A surface that mixes acidic, basic and nonpolar side chains poses a problem of exchange: every polar group that a binder covers gives up water and needs a suitable partner in return. Here the surface belongs to an IrrE N-terminal-like domain-containing protein from Planctomycetota, possibly one domain of it, and the binder is an antibody Fv.

Target sequence: MTTSTSDEFATYLHPFRQLPNLQKRVLFVLKALPPDVQQDFLGDHRFRVELDNYEPGKGWTLFMPTPGPDGGGSRCVVLKPKLDAASEAFAQYVIAHEFAHAFLRNGGWGEITDVEEAADALAATWGFCRPVA

Starting Fv: VH: DVQLQESGPSLVKPSQTLSLTCSVTGDSISSLFSSWIRKFPGNRLEYMGYVSSSGNTYYNPSLKSRISITRDTSKNQYYLDLNSVTTEDTATYYCANRYLDYWGQGTLVTVSA VL: DIVLTQSPATLSVTPGNSVSLSCRASQSIKDYLHWYQQKSHESPRLLIKYADERESGIPSRFSGSGSGTDFTLSINSVETEDFGMYFCQQSRDVPYTFGGGTKLEIK

Structure prediction before any mutation:
Amino acid sequence: MTTSTSDEFATYLHPFRQLPNLQKRVLFVLKALPPDVQQDFLGDHRFRVELDNYEPGKGWTLFMPTPGPDGGGSRCVVLKPKLDAASEAFAQYVIAHEFAHAFLRNGGWGEITDVEEAADALAATWGFCRPVA
Amino acid sequence: DVQLQESGPSLVKPSQTLSLTCSVTGDSISSLFSSWIRKFPGNRLEYMGYVSSSGNTYYNPSLKSRISITRDTSKNQYYLDLNSVTTEDTATYYCANRYLDYWGQGTLVTVSA
Amino acid sequence: DIVLTQSPATLSVTPGNSVSLSCRASQSIKDYLHWYQQKSHESPRLLIKYADERESGIPSRFSGSGSGTDFTLSINSVETEDFGMYFCQQSRDVPYTFGGGTKLEIK
């Protein structure tokens, strides 16, 4: 009996079982992450990928809970259902950008007041650049 | 076939450190995460904490000042240290993977003078 | 911590009959509720994940339902190998917590 790589990510795909485009894109981004990033997420149960829309009308994602100064708290990424209807490239960029935030907030980092540019840069190194209009 | 097996002493004296090893064997999973769970007499289960393959830890706040979970990737082993034990730490200790779908067989540790 | 309350503490059943086991969470855990079986001198065995997803190799007579705070494990036509302890466990928030268990025993 073999354990497949897609079985490793099953817990992250569970919320998207009713949204096949978004589910496929979440899986694609997860598989494209460098192995050390994949293992960081797989080994940290604070990392979750969720589907929710408790604040309708706001962007494509919902704010992650802020982790504490000691690196505790949540690494949750919350995607809105409307992202299922977005283009493939845009959806994958959004997902990778949020995963970059989750990765960068894994404890111990020094004083960085705005990490949006860092998240974009990291997502770009993973192959997910902001789409050109 | 992934197998997890706990090992260590079955008897520990109060105030000492309880030290257990989780050994991982198998040919299908190259990195397992170690969670530690204990079952007290009376069937109460407590999640103790984990260490990730990247070295990140989480400890149950009820144990945070006493618990340390570490790993040795060259040996495929994970370690639980619980300091300053009392008789209330008598339990069966299990290691398990991240999703708690693979459990070791458990090892009973008795804390007694 | 999220408290999981299982009821009843003990269920006596004649093989062939059906039973339902209850797990109630102290706050919403969406569908992040999992069910385990533990027989004497064995490790816990995962039966149901995410409230209603049967784990591979688990007989179809086991099923789960619920969301939010109220969850049920159902065993249709109980067999003699089903007797033992049943625990629910939540993975919504750390620390993960377990219910106190339901003992399923022969009537």
């Amino acid at each position: 009996m073999t354990t497949s790589t897609s079985d490793e990510f099953a817990t992250y795909l569970h919320p998207f079982r009713q949204l096949p485009n978004l589910q496929k894109r979440v899986l694609f981004v997860l598989k494209a992450l460098p192995p050390d990033v994949q293992q960081d997420f797989l080994g940290d149960h604070r990392f979750r990928v969720e589907l929710d829309n408790y604040e309708p009308g706001k962007g494509w994602t919902l704010f992650m809970p802020t982790p504490g100064p000691d690196g505790g708290g949540s690494r949750c990424v919350v995607l809105k259902p409307k992202l299922d209807a977005a283009s493939e490239a845009f959806a994958q960029y959004v997902i990778a950008h949020e995963f970059a935030h989750a990765f960068l907030r894994n404890g111990g980092w020094g004083e960085i007041t705005d990490v949006e540019e860092a998240a974009d840069a990291l997502a770009a190194t993973w192959g997910f650049c902001r789409p050109v209009a | 076939d992934v197998q997890l097996q706990e090992s260590g002493p079955s008897l520990v004296k109060p105030s000492q450190t309880l030290s257990l090893t989780c050994s991982v064997t198998g040919d299908s999973i190259s990195s397992l995460f170690s969670s530690w769970i204990r079952k007290f007499p009376g069937n109460r289960l407590e999640y103790m904490g984990y260490v990730s393959s990247s070295g990140n830890t989480y400890y149950n706040p009820s144990l945070k000042s006493r618990i340390s979970i570490t790993r040795d990737t060259s040996k495929n082993q994970y370690y639980l240290d619980l300091n300053s034990v009392t008789t209330e730490d008598t339990a069966t200790y299990y290691c398990a993977n991240r999703y708690l779908d693979y459990w070791g067989q458990g090892t009973l540790v008795t804390v007694s003078a | 911590d999220i408290v999981l309350t299982q009821s009843p503490a003990t269920l006596s059943v004649t093989p062939g009959n059906s039973v339902s086991l209850s797990c109630r969470a102290s706050q919403s855990i969406k569908d992040y509720l999992h069910w385990y079986q533990q027989k004497s001198h064995e490790s816990p065995r995962l039966l149901i994940k995410y409230a209603d997803e049967r784990e591979s190799g688990i007989p179809s007579r086991f099923s789960g339902s619920g969301s939010g705070t109220d969850f049920t494990l159902s065993i249709n036509s109980v067999e003699t190998e089903d007797f033992g302890m049943y625990f629910c466990q939540q993975s919504r928030d750390v620390p993960y917590t377990f219910g106190g268990g339901t003992k399923l025993e022969i009537k």

All structures and effects on binding are computational judgments of a predicted interface, not measurements. H: and L: mark the binder's heavy and light chains, each numbered sequentially, and residues without a prefix are the target's. Each step modifies the baseline, the best design so far. The first baseline is the starting Fv, which has no reliable placement on the target.

## Step 1: H:29 and H:33

In terms of predicted binding, H:Ile29Pro with H:Phe33Ile is neither a gain nor a loss. These CDR-H1 substitutions restrict the backbone and replace a ring with a branched hydrocarbon. The Fv's placement stays uncertain, so no contacts can be interpreted, and the baseline stands.

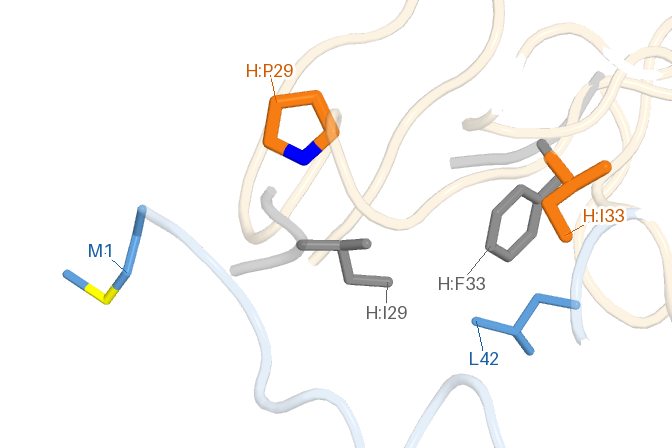
H:Ile29Pro and H:Phe33Ile near Met1 and Leu42, with the old binder laid onto the new pose, old side chains gray, new ones orange and target residues blue. These views use one predicted model apiece and draw its polar contacts as dashes; the text goes by what most predictions agree on, which may be fewer bonds.

## Step 2: H:33

H:Phe33Arg is flagged as a possible affinity gain and becomes the baseline. The Fv now takes a defined position, with the arginine grazing Leu42, Gly43, Asp44 and His45. A flexible cation may suit this partly acidic stretch better than a rigid ring, although no salt bridge appears and such light contacts explain little.

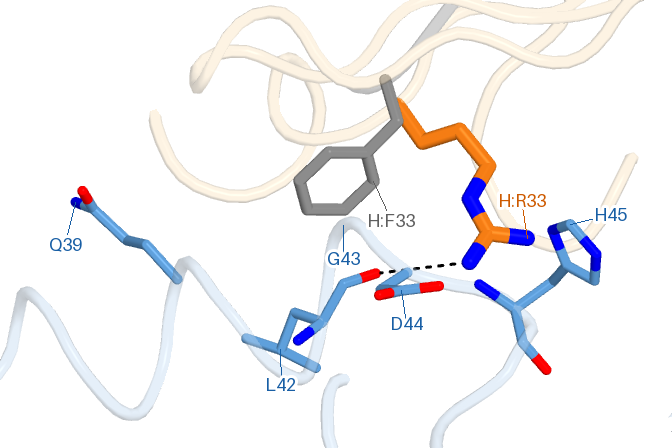
H:Phe33Arg with Gln39, Leu42, Gly43, Asp44 and His45.

## Step 3: H:58 and H:102

The variant combining H:Tyr58Phe and H:Tyr102Phe is predicted to reduce affinity and is set aside. In the baseline, H:Tyr58 of CDR-H2 rests against His45, while H:Tyr102 of CDR-H3 has no consistent partner. Without the two hydroxyls the complex loses its defined arrangement, but the loss cannot be assigned to either.

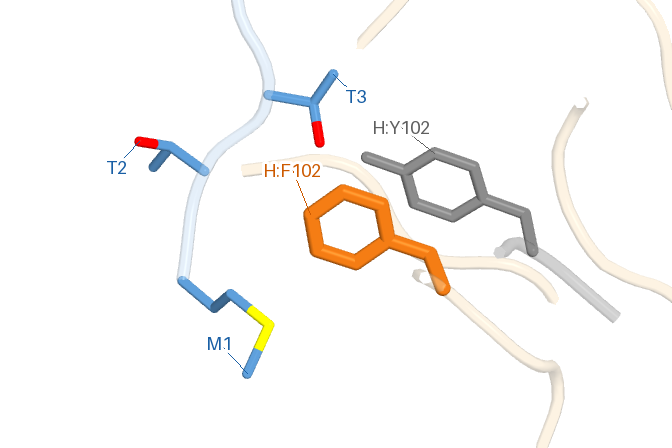
H:Tyr102Phe with Met1, Thr2 and Thr3.

## Step 4: H:33

Per the model, H:Arg33Tyr probably impairs recognition severely, so arginine stays. Its light contacts with Leu42 through His45 give way to an uncertain placement, as with the original phenylalanine. The position appears to suit an aromatic ring poorly, even one that can hydrogen-bond.

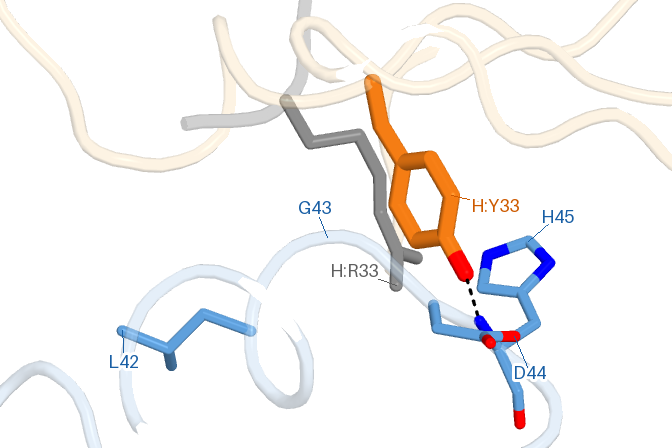
H:Arg33Tyr with Leu42, Gly43, Asp44 and His45.

## Step 5: H:31 and H:56

For computed binding, H:Ser31Ile with H:Asn56Arg improves on the baseline, and both are carried forward. Neither residue at H:31, in CDR-H1, engages the target consistently. In CDR-H2, asparagine only brushes Asp40 and Gly43, whereas arginine forms salt bridges with Asp40 and Asp44 and lies against Gly43 and Asp44.

Pairing with two carboxylates plausibly outweighs repulsion from nearby Arg46 and Arg75, though this step does not separate the two substitutions.

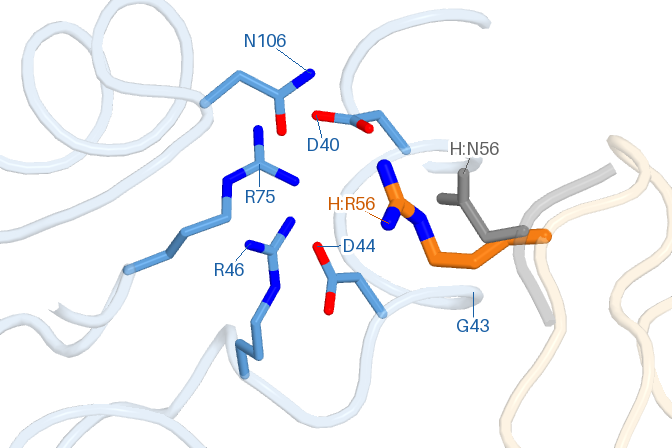
H:Asn56Arg with Asp40, Gly43, Asp44, Arg46, Arg75 and Asn106.

## Step 6: H:50

H:Tyr50Ser is flagged for a large predicted affinity loss and is rejected. This CDR-H2 tyrosine lies against His45 and hydrogen-bonds to it, as well as to the backbone of Gly43 and His45. With serine, the Fv has no dependable placement. Serine retains a hydroxyl but presumably lacks the reach and ring surface to use it here.

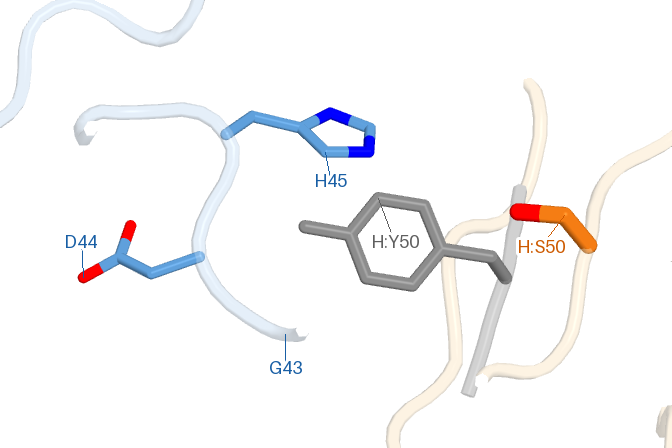
H:Tyr50Ser with Gly43, Asp44 and His45.

## Step 7: H:28

In the modelled complex, H:Ser28His is affinity-neutral, and the baseline holds. The CDR-H1 serine has no regular partner, and histidine merely skims Glu8. Elsewhere, H:Tyr99 loses a hydrogen bond to the Asp7 backbone. The position seems too peripheral for a larger side chain to add much.

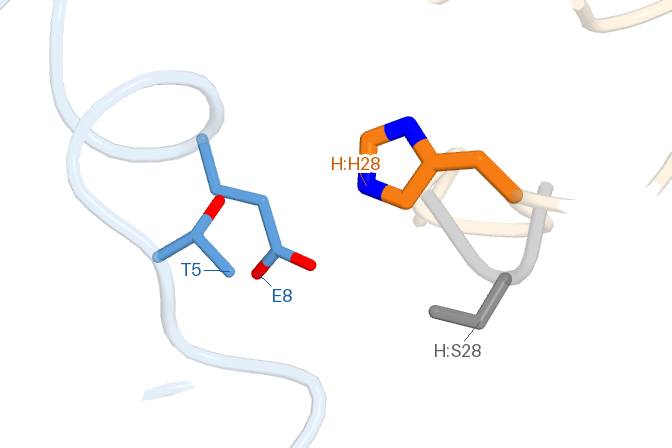
H:Ser28His with Thr5 and Glu8.

## Step 8: H:27

The model suggests that H:Asp27Thr leaves recognition intact, and it is not adopted. Aspartate in CDR-H1 rests against Thr3, while threonine makes only glancing contact with Met1. The bond from H:Tyr99 to Asp7 again disappears, so neither it nor the charge at H:27 looks essential.

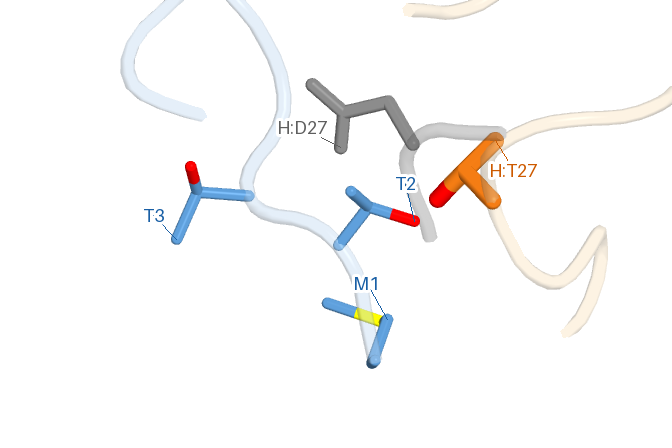
H:Asp27Thr with Met1, Thr2 and Thr3.

## Step 9: H:99

In predicted binding, H:Tyr99Asn is a large improvement and gives the new baseline. The CDR-H3 tyrosine lies against Glu8 and Thr11 and hydrogen-bonds to the backbone of Asp7 and Glu8. Asparagine makes a hydrogen bond to Glu8, and neighboring H:Arg98 gains both a salt bridge to Glu8 and a bond to its backbone.

Removing the bulky ring may let the loop settle against this helix. A smaller residue can thus help by changing what its neighbor reaches.

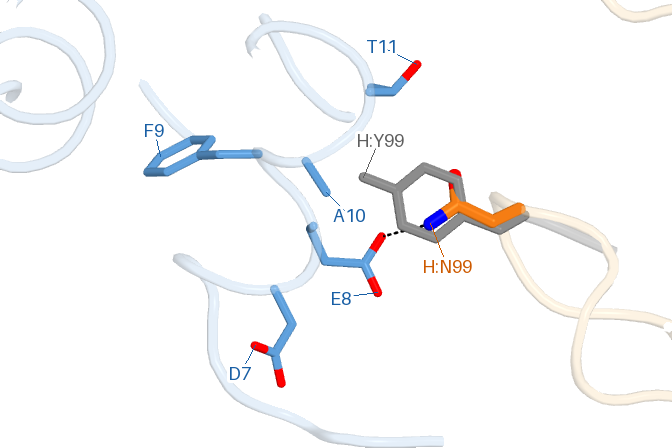
H:Tyr99Asn with Asp7, Glu8, Phe9, Ala10 and Thr11.

## Step 10: H:32 and H:52

H:Leu32Thr with H:Ser52Ala is flagged as probably making no difference to predicted affinity, and neither is kept. In CDR-H1, threonine preserves leucine's contacts with Glu8 and Leu42 and adds a hydrogen bond to Glu8. However, H:Asn99 loses its bond to Glu8, and H:Arg98 trades its salt bridge for simple contact. In CDR-H2, alanine meets Gly43 as serine does, suggesting that this hydroxyl is dispensable.

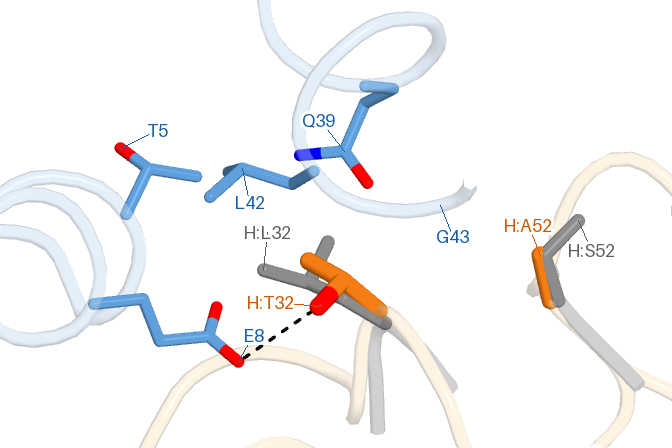
H:Leu32Thr and H:Ser52Ala with Thr5, Glu8, Gln39, Leu42 and Gly43.

## Step 11: H:32 and L:55

The variant carrying H:Leu32Thr and L:Glu55Met is computed to be affinity-neutral, leaving the baseline in place. Neither residue at L:55, in CDR-L2, has a lasting target contact. Threonine again bonds to Glu8, while H:Arg98 and H:Asn99 lose their polar links to it. New contacts from H:Arg33 to His45 and from H:Ser53 to Gln39 may compensate.

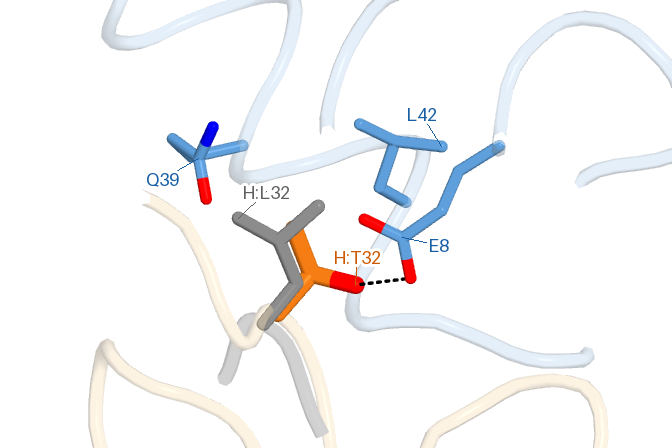
H:Leu32Thr with Glu8, Gln39 and Leu42.

## Step 12: H:28 and H:30

Per the model, H:Ser28Gly with H:Ser30Pro probably preserves recognition, and the serines stay. The faint contact at H:28 shifts from Met1 to Thr3, and H:30 remains unengaged. The backbone of L:Ser91 gains a hydrogen bond to Arg48 without evident benefit. This part of CDR-H1 appears tolerant of changes in backbone flexibility.

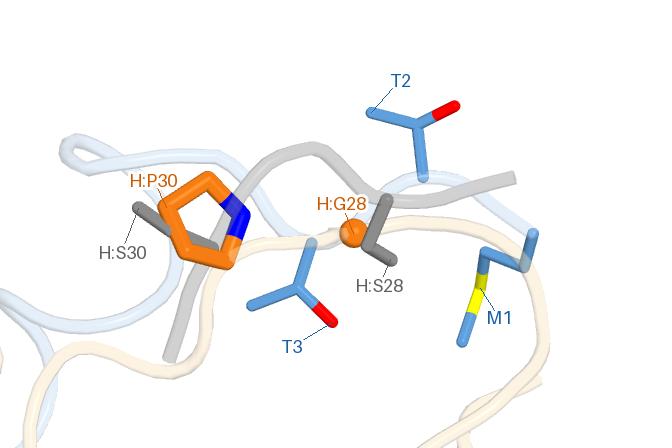
H:Ser28Gly and H:Ser30Pro with Met1, Thr2 and Thr3.

## Step 13: H:32

Taken alone, H:Leu32Thr neither raises nor lowers predicted binding, so leucine remains. Threonine keeps contact with Glu8 and Leu42 and bonds to Glu8, and the H:Arg33 and H:Ser53 contacts of step 11 return. The H:Arg98 salt bridge and H:Asn99 hydrogen bond to Glu8 are lost.

Glu8 seems able to exchange partners at little net cost. Those two bonds alone may therefore not explain the large gain in step 9.

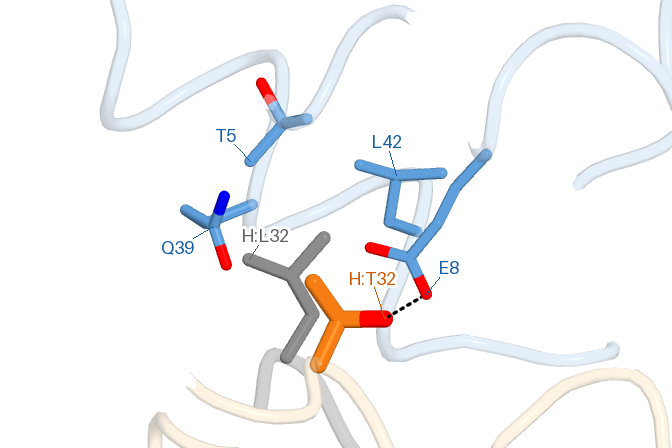
H:Leu32Thr with Thr5, Glu8, Gln39 and Leu42.

## Step 14: H:56

H:Arg56Glu is flagged as a possible affinity loss and is discarded. The baseline arginine bridges Asp40 and Asp44 and hydrogen-bonds to Asn106. Glutamate gives up these interactions and sets a negative charge beside both aspartates, managing only a bond to the Asp44 backbone. Despite nearby Arg46 and Arg75, the acidic pair appears to govern the charge preference.

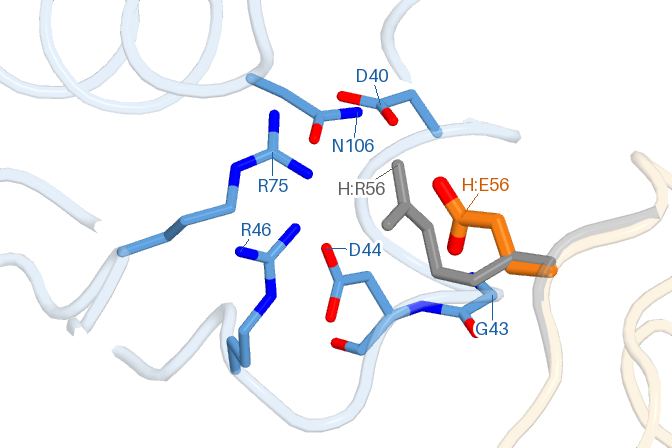
H:Arg56Glu with Asp40, Gly43, Asp44, Arg46, Arg75 and Asn106.

## Step 15: H:56 and H:102

Together, H:Arg56Glu and H:Tyr102Phe are predicted to reduce affinity, and the baseline is unchanged. Glutamate again faces Asp40 and Asp44 in place of the salt bridges. Phenylalanine meets Met1 more fully than tyrosine does, and H:Arg33 reaches His45, but there is no rescue. The charge reversal, unfavorable alone, is the likely cause.

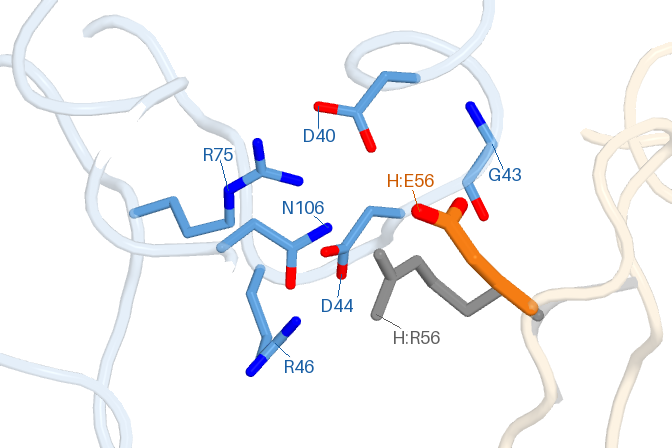
H:Arg56Glu with Asp40, Gly43, Asp44, Arg46, Arg75 and Asn106.

## Step 16: H:52

The model indicates that H:Ser52Arg probably impairs recognition, so serine is retained. Serine simply sits against Gly43. Arginine also touches Asp44, bonds to the Asp40 backbone and bridges both aspartates, while approaching the positive Arg75. Meanwhile H:Arg56 loses both its salt bridges. The two arginines apparently compete for one acidic patch, so the added charge displaces existing interactions.

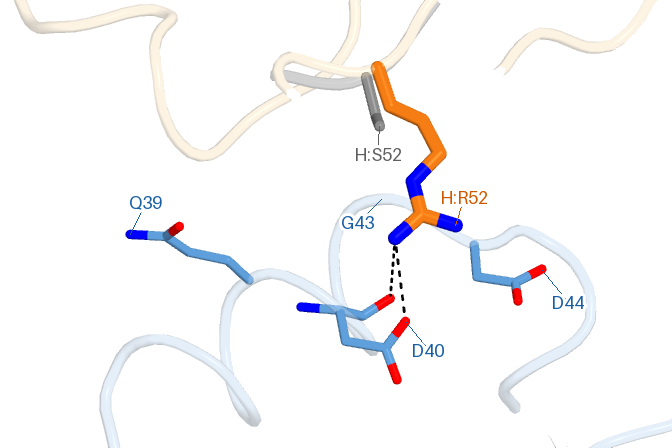
H:Ser52Arg with Gln39, Asp40, Gly43 and Asp44.

## Step 17: H:28 and H:33

In terms of computed binding, H:Ser28Thr with H:Arg33Leu falls behind the baseline and is not kept. Threonine loses serine's faint contact with Met1, and leucine meets Gly43 as arginine does. Further away, H:Arg98 and H:Asn99 lose their polar links to Glu8.

Similar losses are tolerated in step 11, although there threonine supplies a replacement bond. The tolerance of H:28 makes H:33 the likelier cause, but the pair is not separated.

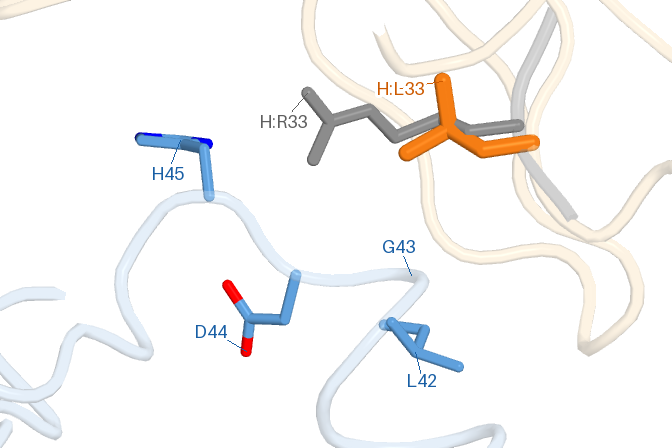
H:Arg33Leu with Leu42, Gly43, Asp44 and His45.

## What the target favors

The best design is the baseline from step 9, carrying H:Ser31Ile, H:Phe33Arg, H:Asn56Arg and H:Tyr99Asn. It is predicted to bind far better than the starting Fv, with moderate confidence in the interface.

Final Fv: VH: DVQLQESGPSLVKPSQTLSLTCSVTGDSISILRSSWIRKFPGNRLEYMGYVSSSGRTYYNPSLKSRISITRDTSKNQYYLDLNSVTTEDTATYYCANRNLDYWGQGTLVTVSA VL: DIVLTQSPATLSVTPGNSVSLSCRASQSIKDYLHWYQQKSHESPRLLIKYADERESGIPSRFSGSGSGTDFTLSINSVETEDFGMYFCQQSRDVPYTFGGGTKLEIK

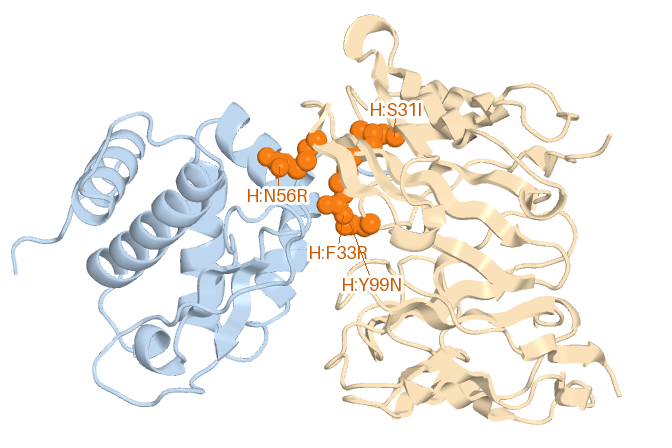
The whole final complex, with the target pale blue, the binder pale orange and side chains that differ from the start as orange spheres.

Along the target's Asp40 to His45 stretch, the predictions favor arginine at H:56 for the two aspartates, a small residue at H:52, and arginine at H:33 beside Gly43. His45 is met by H:Tyr50, which supplies both ring contact and hydrogen bonds, with support from H:Tyr58 and L:Val94. At Glu8, they favor a compact polar residue at H:99 beside H:Arg98, which also reaches Tyr12 and Leu42. Leucine and threonine serve about equally at H:32.

The light chain adds complementary charges: L:Asp31, L:Asp52 and L:Glu53 pair with Arg17, and L:Lys30 with Glu50. No step tests these, so their importance remains uncertain. Changes at H:27, H:28 and H:30 offer little.

The predictions argue against an aromatic ring at H:33, tyrosine at H:99, shortening H:Tyr50 to serine, and removing the hydroxyls of H:58 and H:102 together. At the aspartate pair they favor one well-placed cation, and disfavor both an acid at H:56 and a competing arginine at H:52.